Changing a minibinder against a bacterial anti-sigma factor antagonist

Target, a bacterial anti-sigma factor antagonist: MASNFTITFEKGIVKIDLPSRLDATNTEGLQNDLKQFIGKKVEKLVFIATNLEYISSAGLRVIIFAKQKIGVDAHIFLIGASDAILNVVKMSGLDNFMTIQDSF

Starting minibinder: NLPPDEPAYFLVLDDDGRPDFLVKIVNGELEEVIDFDPNDPKIIEILREYGYGDGKPLRYVDELLRNQ

A model of the two together, with the target as the first chain:
């Protein structure tokens, strides 16, 4: 059963509320939901990670998909991530294209 | 700190601790995502030259995933 993702799009800002886990069990669903924004003018792509406790390589692939397909010209944010999540993001190199903040 | 024109490769492991893909960063930007293929000579060369020899990006990703 795929997890429901809360996604909003207003005034050029896509906000994604991430659940406690982002892994192979729910990443296909998230990626499919994000496809609706391909071709739209997105100025900011915001991943709300305040509840995020675990991210797998499949989860990292979805962030990369969003950068490549939606966020080419957008500012990409990672909000409220724990130290464990930040370590994964930094060790995978994804922090090079994300702005890491406590709040949006 | 990466040299401006030199690629940096980050090896990402799956949940089983096996290589899944490489993230290539050039000048601080996402340049390419390369699916890991142990039989691809280009992948082997990259690991020997940039990531496998000293092992720092590989050790960090592997260590973090093992502890979670």
């Amino acid at each position: 059963m795929a997890s429901n993702f809360t996604i909003t799009f207003e005034k050029g800002i896509v906000k994604i509320d991430l659940p406690s886990r982002l892994d192979a069990t729910n990443t296909e669903g998230l990626q499919n939901d994000l496809k609706q924004f391909i071709g739209k003018k997105v100025e900011k792509l915001v991943f709300i990670a305040t509840n995020l406790e675990y991210i797998s390589s499949a989860g990292l692939r979805v962030i990369i998909f969003a950068k490549q397909k939606i966020g080419v010209d957008a500012h990409i944010f990672l909000i409220g991530a724990s130290d464990a999540i930040l370590n994964v993001v930094k060790m995978s190199g994804l922090d090079n294209f994300m702005t890491i903040q406590d709040s949006f | 700190n990466l040299p401006p024109d030199e690629p940096a490769y980050f090896l990402v492991l799956d949940d089983d601790g096996r290589p899944d893909f490489l993230v290539k960063i050039v000048n601080g930007e996402l340049e390419e995502v390369i699916d890991f293929d142990p039989n691809d000579p280009k992948i082997i060369e990259i690991l020997r030259e940039y990531g496998y020899g000293d092992g720092k990006p590989l050790r960090y990703v592997d260590e973090l995933l093992r502890n979670q």

All structures here are computed, and each effect reflects a prediction of interface quality rather than a measurement.

The first variant changes the binder's phenylalanine 10 to tyrosine, lysine 42 to glutamate and glycine 53 to valine, and ranks level with the start. Tyr10, on the first strand, keeps the ring's packing against target Ser92 and Gly93 and adds a hydrogen bond to Asn96, without evident benefit. The other positions make no steady target contact. The start remains the working design.

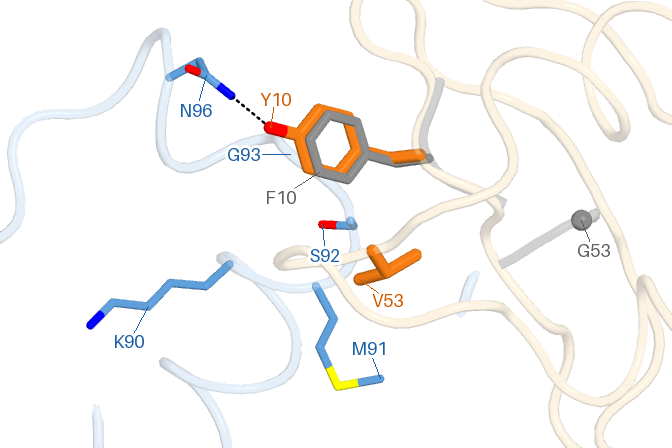
Phenylalanine 10 to tyrosine and glycine 53 to valine, with target Lys90 to Gly93 and Asn96; close-ups show old side chains gray, new ones orange and target residues blue. In every panel, a dashed line is a polar contact in that particular model; the text goes by what most predictions agree on, which may be fewer bonds.

Changing aspartate 14 to proline, leucine 64 to alanine and glutamine 68 to alanine is predicted to diminish binding greatly. Loop position 14 only grazes target Ser57 either way, and the others lie off the interface, yet binder Asp20 and Phe21 stop packing on Ser57. Proline may distort the loop, or the smaller residue 64 may weaken the second helix's packing. The changes are dropped.

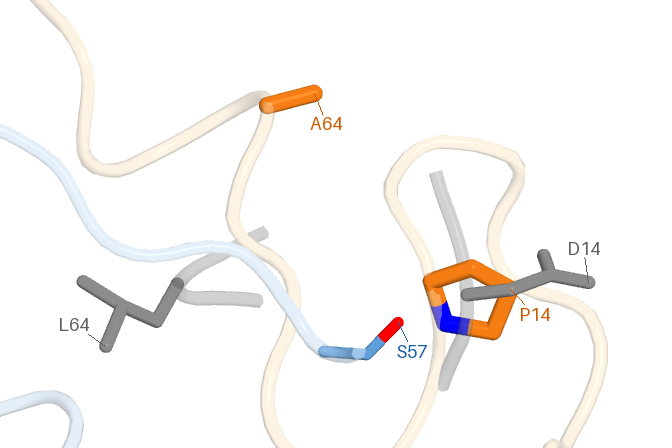
Leucine 64 to alanine and aspartate 14 to proline, with target Ser57 and the old binder overlaid on the new pose.

Phenylalanine 10 to tyrosine, valine 26 to glutamate and isoleucine 44 to leucine together leave the ranking essentially unchanged. Tyr10 again bonds to target Asn96 and binder Leu30 reaches target Lys67, while positions 26 and 44 have no lasting contact. Extra contacts need not improve a design, and nothing is kept.

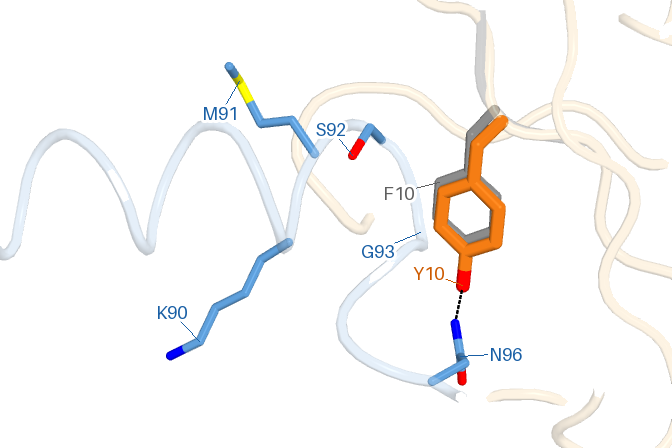
Phenylalanine 10 to tyrosine beside target Lys90 to Gly93 and Asn96.

With phenylalanine 10 to tyrosine, isoleucine 44 to leucine and tyrosine 60 to aspartate, predicted binding holds steady. Tyr10 packs on target Ser92 and Gly93 without the Asn96 bond, suggesting that this bond is marginal. Positions 44 and 60 stay clear of the target, and the working design stands.

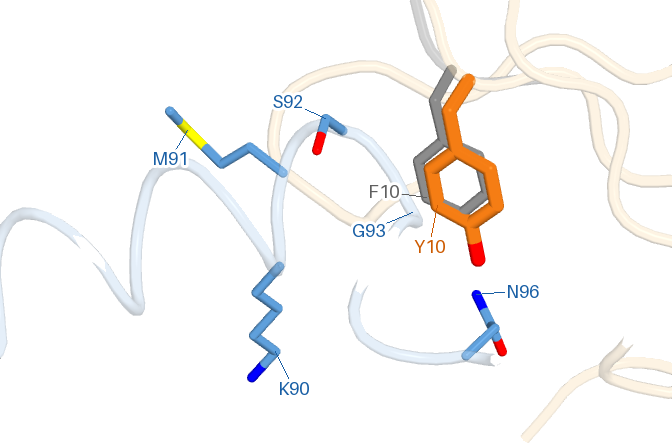
Phenylalanine 10 to tyrosine, with target Ser92, Gly93 and nearby residues.

A variant combining phenylalanine 10 to tyrosine, isoleucine 44 to leucine and leucine 58 to isoleucine ranks about the same and is set aside. The ring at 10 packs as before, and the other changes exchange similar hydrophobic side chains away from the target.

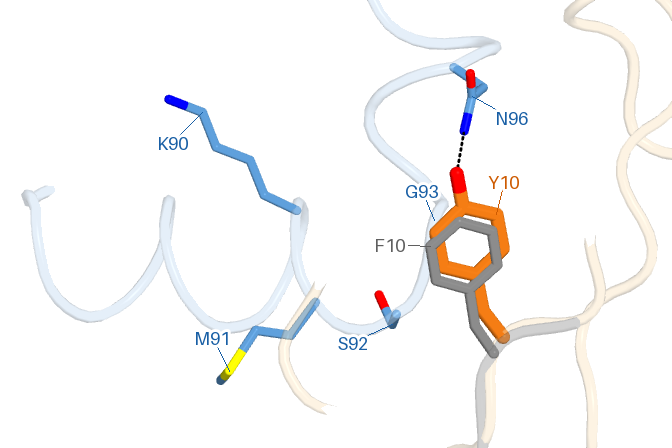
Phenylalanine 10 to tyrosine near target Met91, Ser92 and Gly93.

Phenylalanine 10 to tyrosine, lysine 42 to glutamate and tyrosine 60 to aspartate are together predicted to boost binding. Tyr10 retains the old packing, and positions 42 and 60 still make no steady contact, but the binder's loop residue Asp54 now rests on target Met91. Each change has appeared in a neutral variant, so the combination may matter, perhaps by repositioning that loop. All three enter the working design.

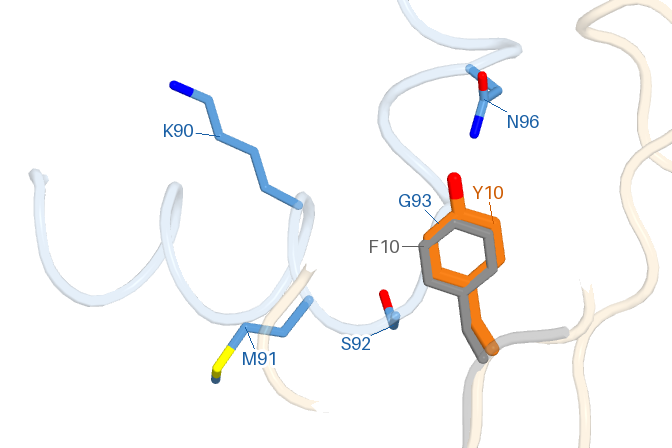
Phenylalanine 10 to tyrosine, shown against target Lys90 to Gly93 and Asn96.

Changing aspartate 20 to glutamate, phenylalanine 21 to valine and glutamate 29 to tryptophan ranks far lower, with no reliable binding mode. In the working design's second strand, Asp20 hydrogen-bonds to target Ser57 and forms a salt bridge with Arg61, while Phe21 lies against Ser57, Arg61 and Ile64. Glutamate's extra length may misplace the charge, and valine covers less surface than a ring. Glu29 only brushed target Lys67, but its replacement could contribute too. None is retained.

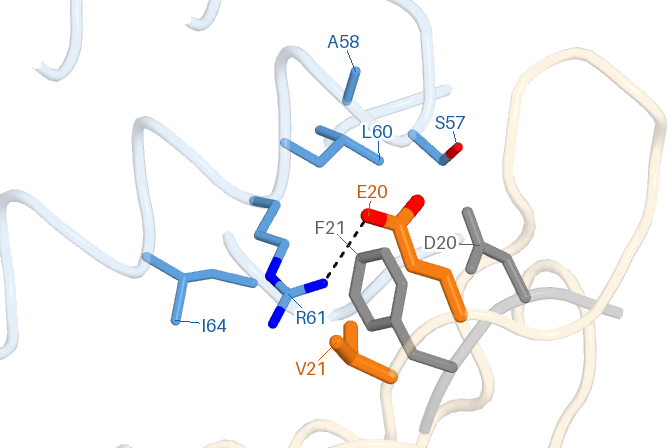
Phenylalanine 21 to valine and aspartate 20 to glutamate, with target Ser57, Ala58, Leu60, Arg61 and Ile64.

Leucine 13 to arginine, aspartate 14 to proline and aspartate 15 to serine sharply diminish predicted binding and are discarded. The model cannot place this variant with confidence. Positions 13 and 14 only skimmed target Ser57, but Asp15 hydrogen-bonded to Tyr54. Serine may be too short for that bond, and proline again may strain the loop.

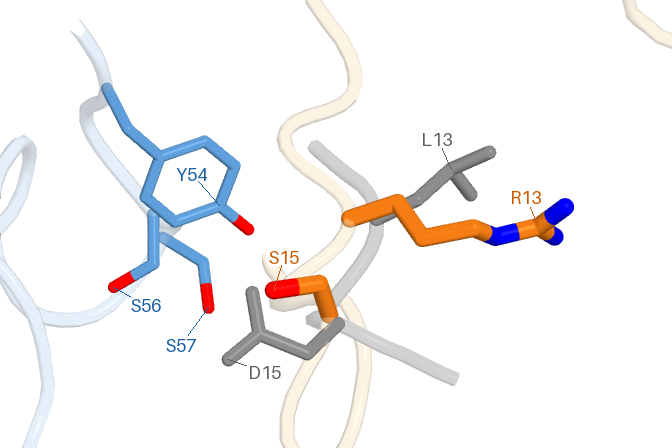
Aspartate 15 to serine and leucine 13 to arginine, overlaid on the earlier pose with target Tyr54, Ser56 and Ser57.

The variant with aspartate 15 to tyrosine, leucine 30 to tryptophan and aspartate 54 to proline ranks much lower. Tyr15 trades the hydrogen bond for packing on target Tyr54 and Val88, and Pro54 hardly reaches Met91. On the third strand, Leu30 lay against target Lys67, Gln68 and Phe97, whereas Trp30 also reaches Ile63, Ile64 and Ile76. The binder shifts, losing the salt bridge from its Asp20 to target Arg61 and the packing of its Tyr10 on Ser92. The larger rings may gain contacts at the cost of the overall fit. The working design stays.

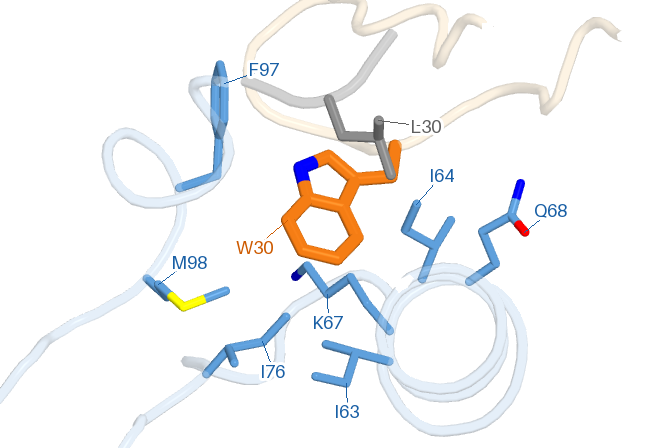
Leucine 30 to tryptophan among target Ile63, Ile64, Lys67, Gln68, Ile76, Phe97 and Met98.

For aspartate 14 to glutamate, phenylalanine 21 to glutamate and valine 33 to proline, the rank falls steeply and no dependable pose emerges. Position 14 is peripheral, but Phe21 and Val33 both covered target Ile64. A charge is a poor match for that hydrophobic side chain, and proline may disrupt the third strand because it lacks a backbone hydrogen-bond donor. These changes are left behind.

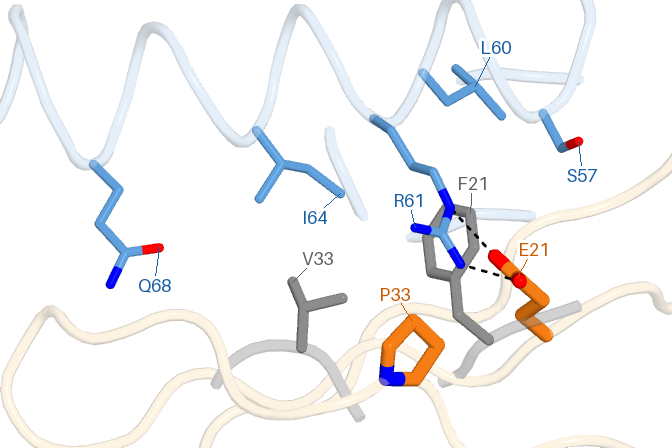
Phenylalanine 21 to glutamate and valine 33 to proline, with target Ser57, Leu60, Arg61, Ile64 and Gln68.

Changing tyrosine 10 to phenylalanine, leucine 13 to tyrosine and isoleucine 25 to serine is predicted to diminish binding substantially. Phe10 packs as Tyr10 did, and position 13 remains at the fringe of target Ser57. The clearest loss is on the second strand, where Ile25 packed on target Asn96 and the small, polar Ser25 scarcely reaches it. That may explain part of the decline, and the variant is dropped.

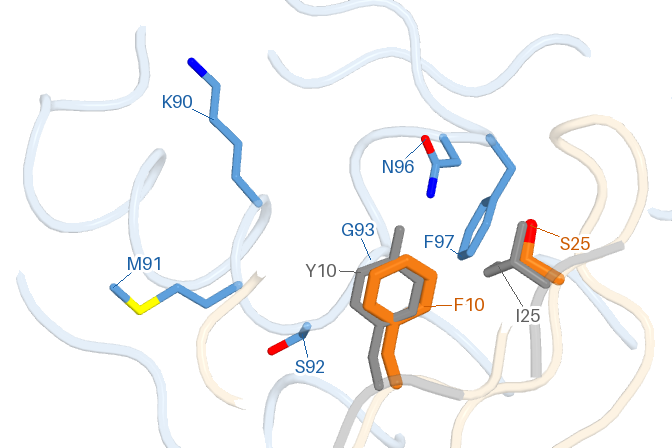
Tyrosine 10 to phenylalanine and isoleucine 25 to serine, with target Lys90 to Gly93, Asn96 and Phe97.

Aspartate 15 to asparagine, glutamate 29 to arginine and leucine 30 to isoleucine also give a far lower rank. Asn15 loses the bond to target Tyr54, and Ile30 touches Ile64 but leaves Phe97. Arg29 gains a salt bridge with target Asp73, yet binder Tyr10, Val23 and Ile25 lose their packing on Ser92, Leu94 and Asn96, respectively. The new charge pair apparently cannot offset these losses, and nothing carries forward.

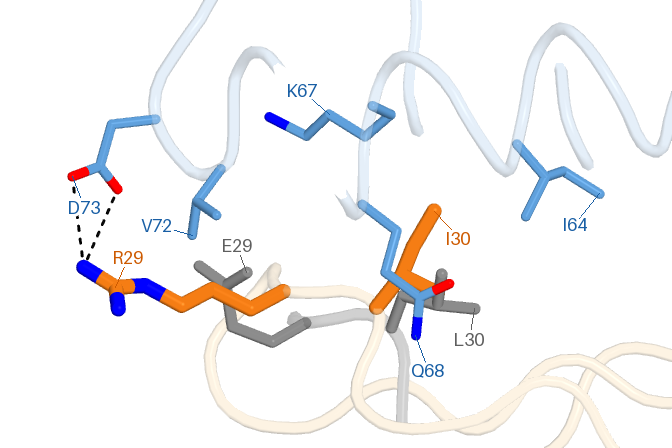
Leucine 30 to isoleucine and glutamate 29 to arginine, with target Ile64, Lys67, Gln68, Val72 and Asp73 and the old binder overlaid on the new pose.

A variant with glycine 53 to valine, aspartate 54 to glutamate and leucine 58 to isoleucine ranks higher and becomes the working design. Of these loop positions, only 54 steadily touches the target, at Met91 both before and after. Glutamate's extra methylene may sit better against methionine, and valine may stiffen the loop, but the contacts do not single out a cause.

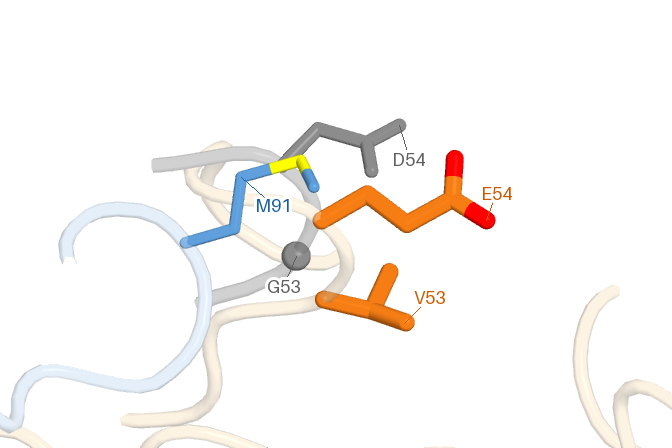
Aspartate 54 to glutamate and glycine 53 to valine, with target Met91.

Glutamate 31 to valine, isoleucine 44 to leucine and glutamate 54 to aspartate diminish predicted binding and are not kept. Positions 31 and 44 lack steady contacts, while the shorter Asp54 now only grazes target Met91. This fits a benefit from glutamate's reach, although the other changes may contribute.

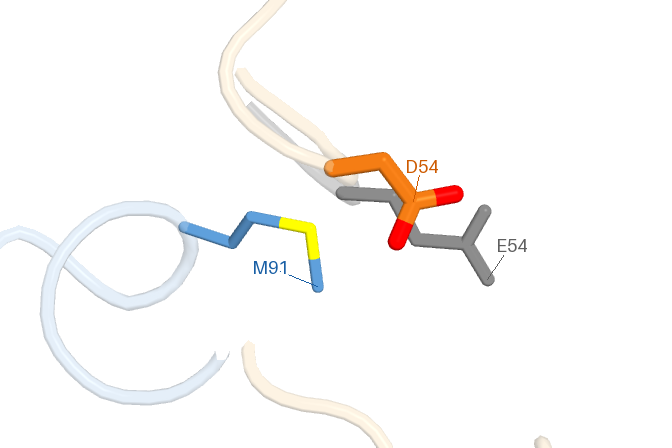
Glutamate 54 to aspartate beside target Met91.

With leucine 13 to tyrosine, isoleucine 25 to lysine and valine 33 to alanine, the binder ranks far lower. Lys25 still packs on target Asn96 and adds a hydrogen bond to the Gly93 backbone, Ala33 still meets Ile64, and Tyr13 remains peripheral. Binder Leu30 moves from target Gln68 to Lys67. These modest differences explain little, though lysine and alanine may pack less snugly than the branched residues they replace. The working design is unchanged.

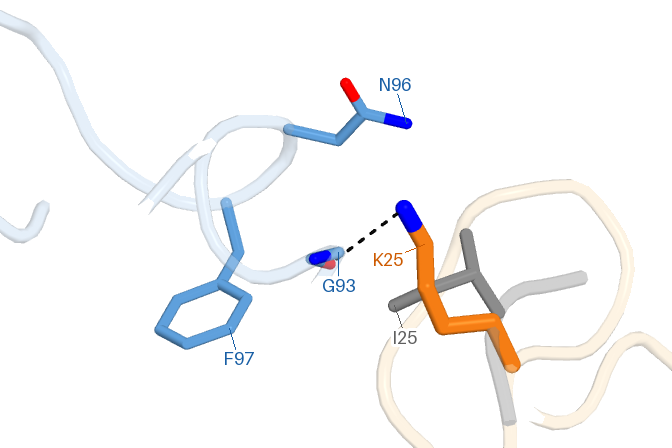
Isoleucine 25 to lysine, with target Gly93, Asn96 and Phe97.

Changing tyrosine 10 to phenylalanine, leucine 13 to tyrosine and glutamate 54 to lysine ranks lower and is not adopted. Phe10 and Lys54 keep their predecessors' contacts, so the cause is unclear. Lysine's positive charge may be less suitable, but Tyr13 is also suspect, since every variant carrying it ranks lower.

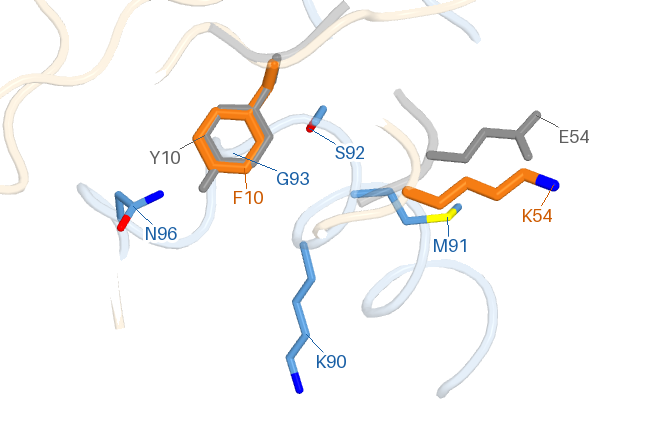
Tyrosine 10 to phenylalanine and glutamate 54 to lysine, with target Lys90 to Gly93 and Asn96.

Aspartate 15 to asparagine, phenylalanine 21 to leucine and leucine 30 to lysine are predicted to diminish binding severely, leaving the binder's placement uncertain. They alter the hydrogen-bond partner of target Tyr54, remove the ring over Ile64 and put a charge where leucine met Phe97. Any of these could be responsible, and the variant is discarded.

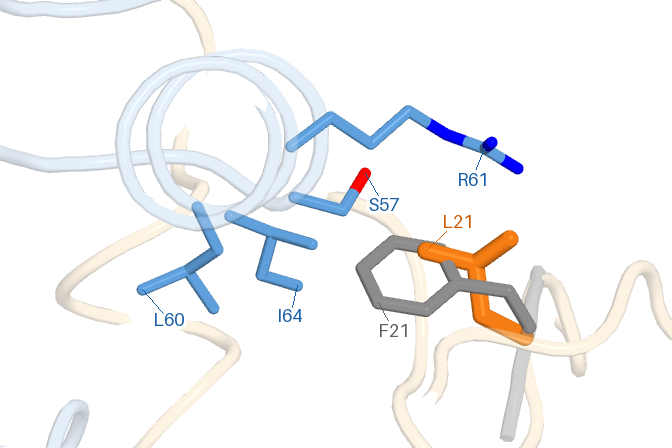
Phenylalanine 21 to leucine, overlaid on the earlier pose with target Ser57, Leu60, Arg61 and Ile64.

The best design overall carries Tyr10, Glu42, Val53, Glu54, Ile58 and Asp60. It ranks higher than the start, and its confidently predicted interface keeps the original contacts while adding packing on target Met91.

Final minibinder: NLPPDEPAYYLVLDDDGRPDFLVKIVNGELEEVIDFDPNDPEIIEILREYGYVEGKPIRDVDELLRNQ

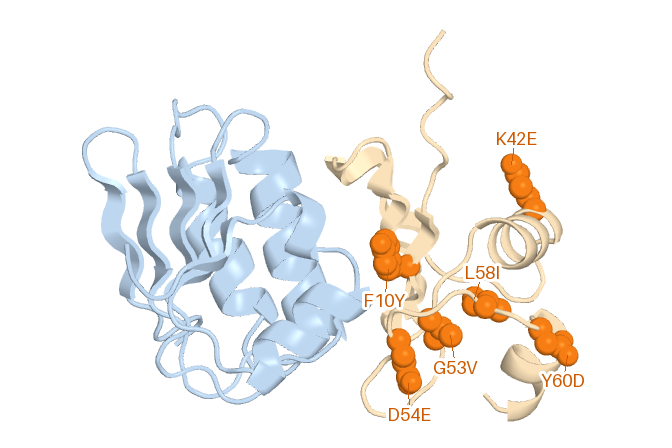
The final complex, with the target pale blue, the binder pale orange and side chains that differ from the start as orange spheres.

Against this target, the predictions favor strands that lay hydrophobic side chains across its helices. On the binder, that means an aromatic ring at 10 over Ser92 and Gly93, Phe21 and Val33 over Ile64, Val12 against Ser57 and Ser92, Val23 on Leu94, Ile25 on Asn96, and Leu30 against Gln68 and Phe97. Short acidic side chains supply the polar contacts: binder Asp15 with target Tyr54, Asp20 with Ser57 and Arg61, and Asp35 with Arg61. Glutamate at 54 appears to suit Met91.

Because the changes come in groups, individual preferences remain inferences. The predictions argue against shrinking or charging the hydrophobic contact residues, replacing Asp15, enlarging positions 13 and 30, and placing proline at 14, 33 or 54. They favor preserving the strand contacts while varying the loop near target Met91 and residues away from the interface.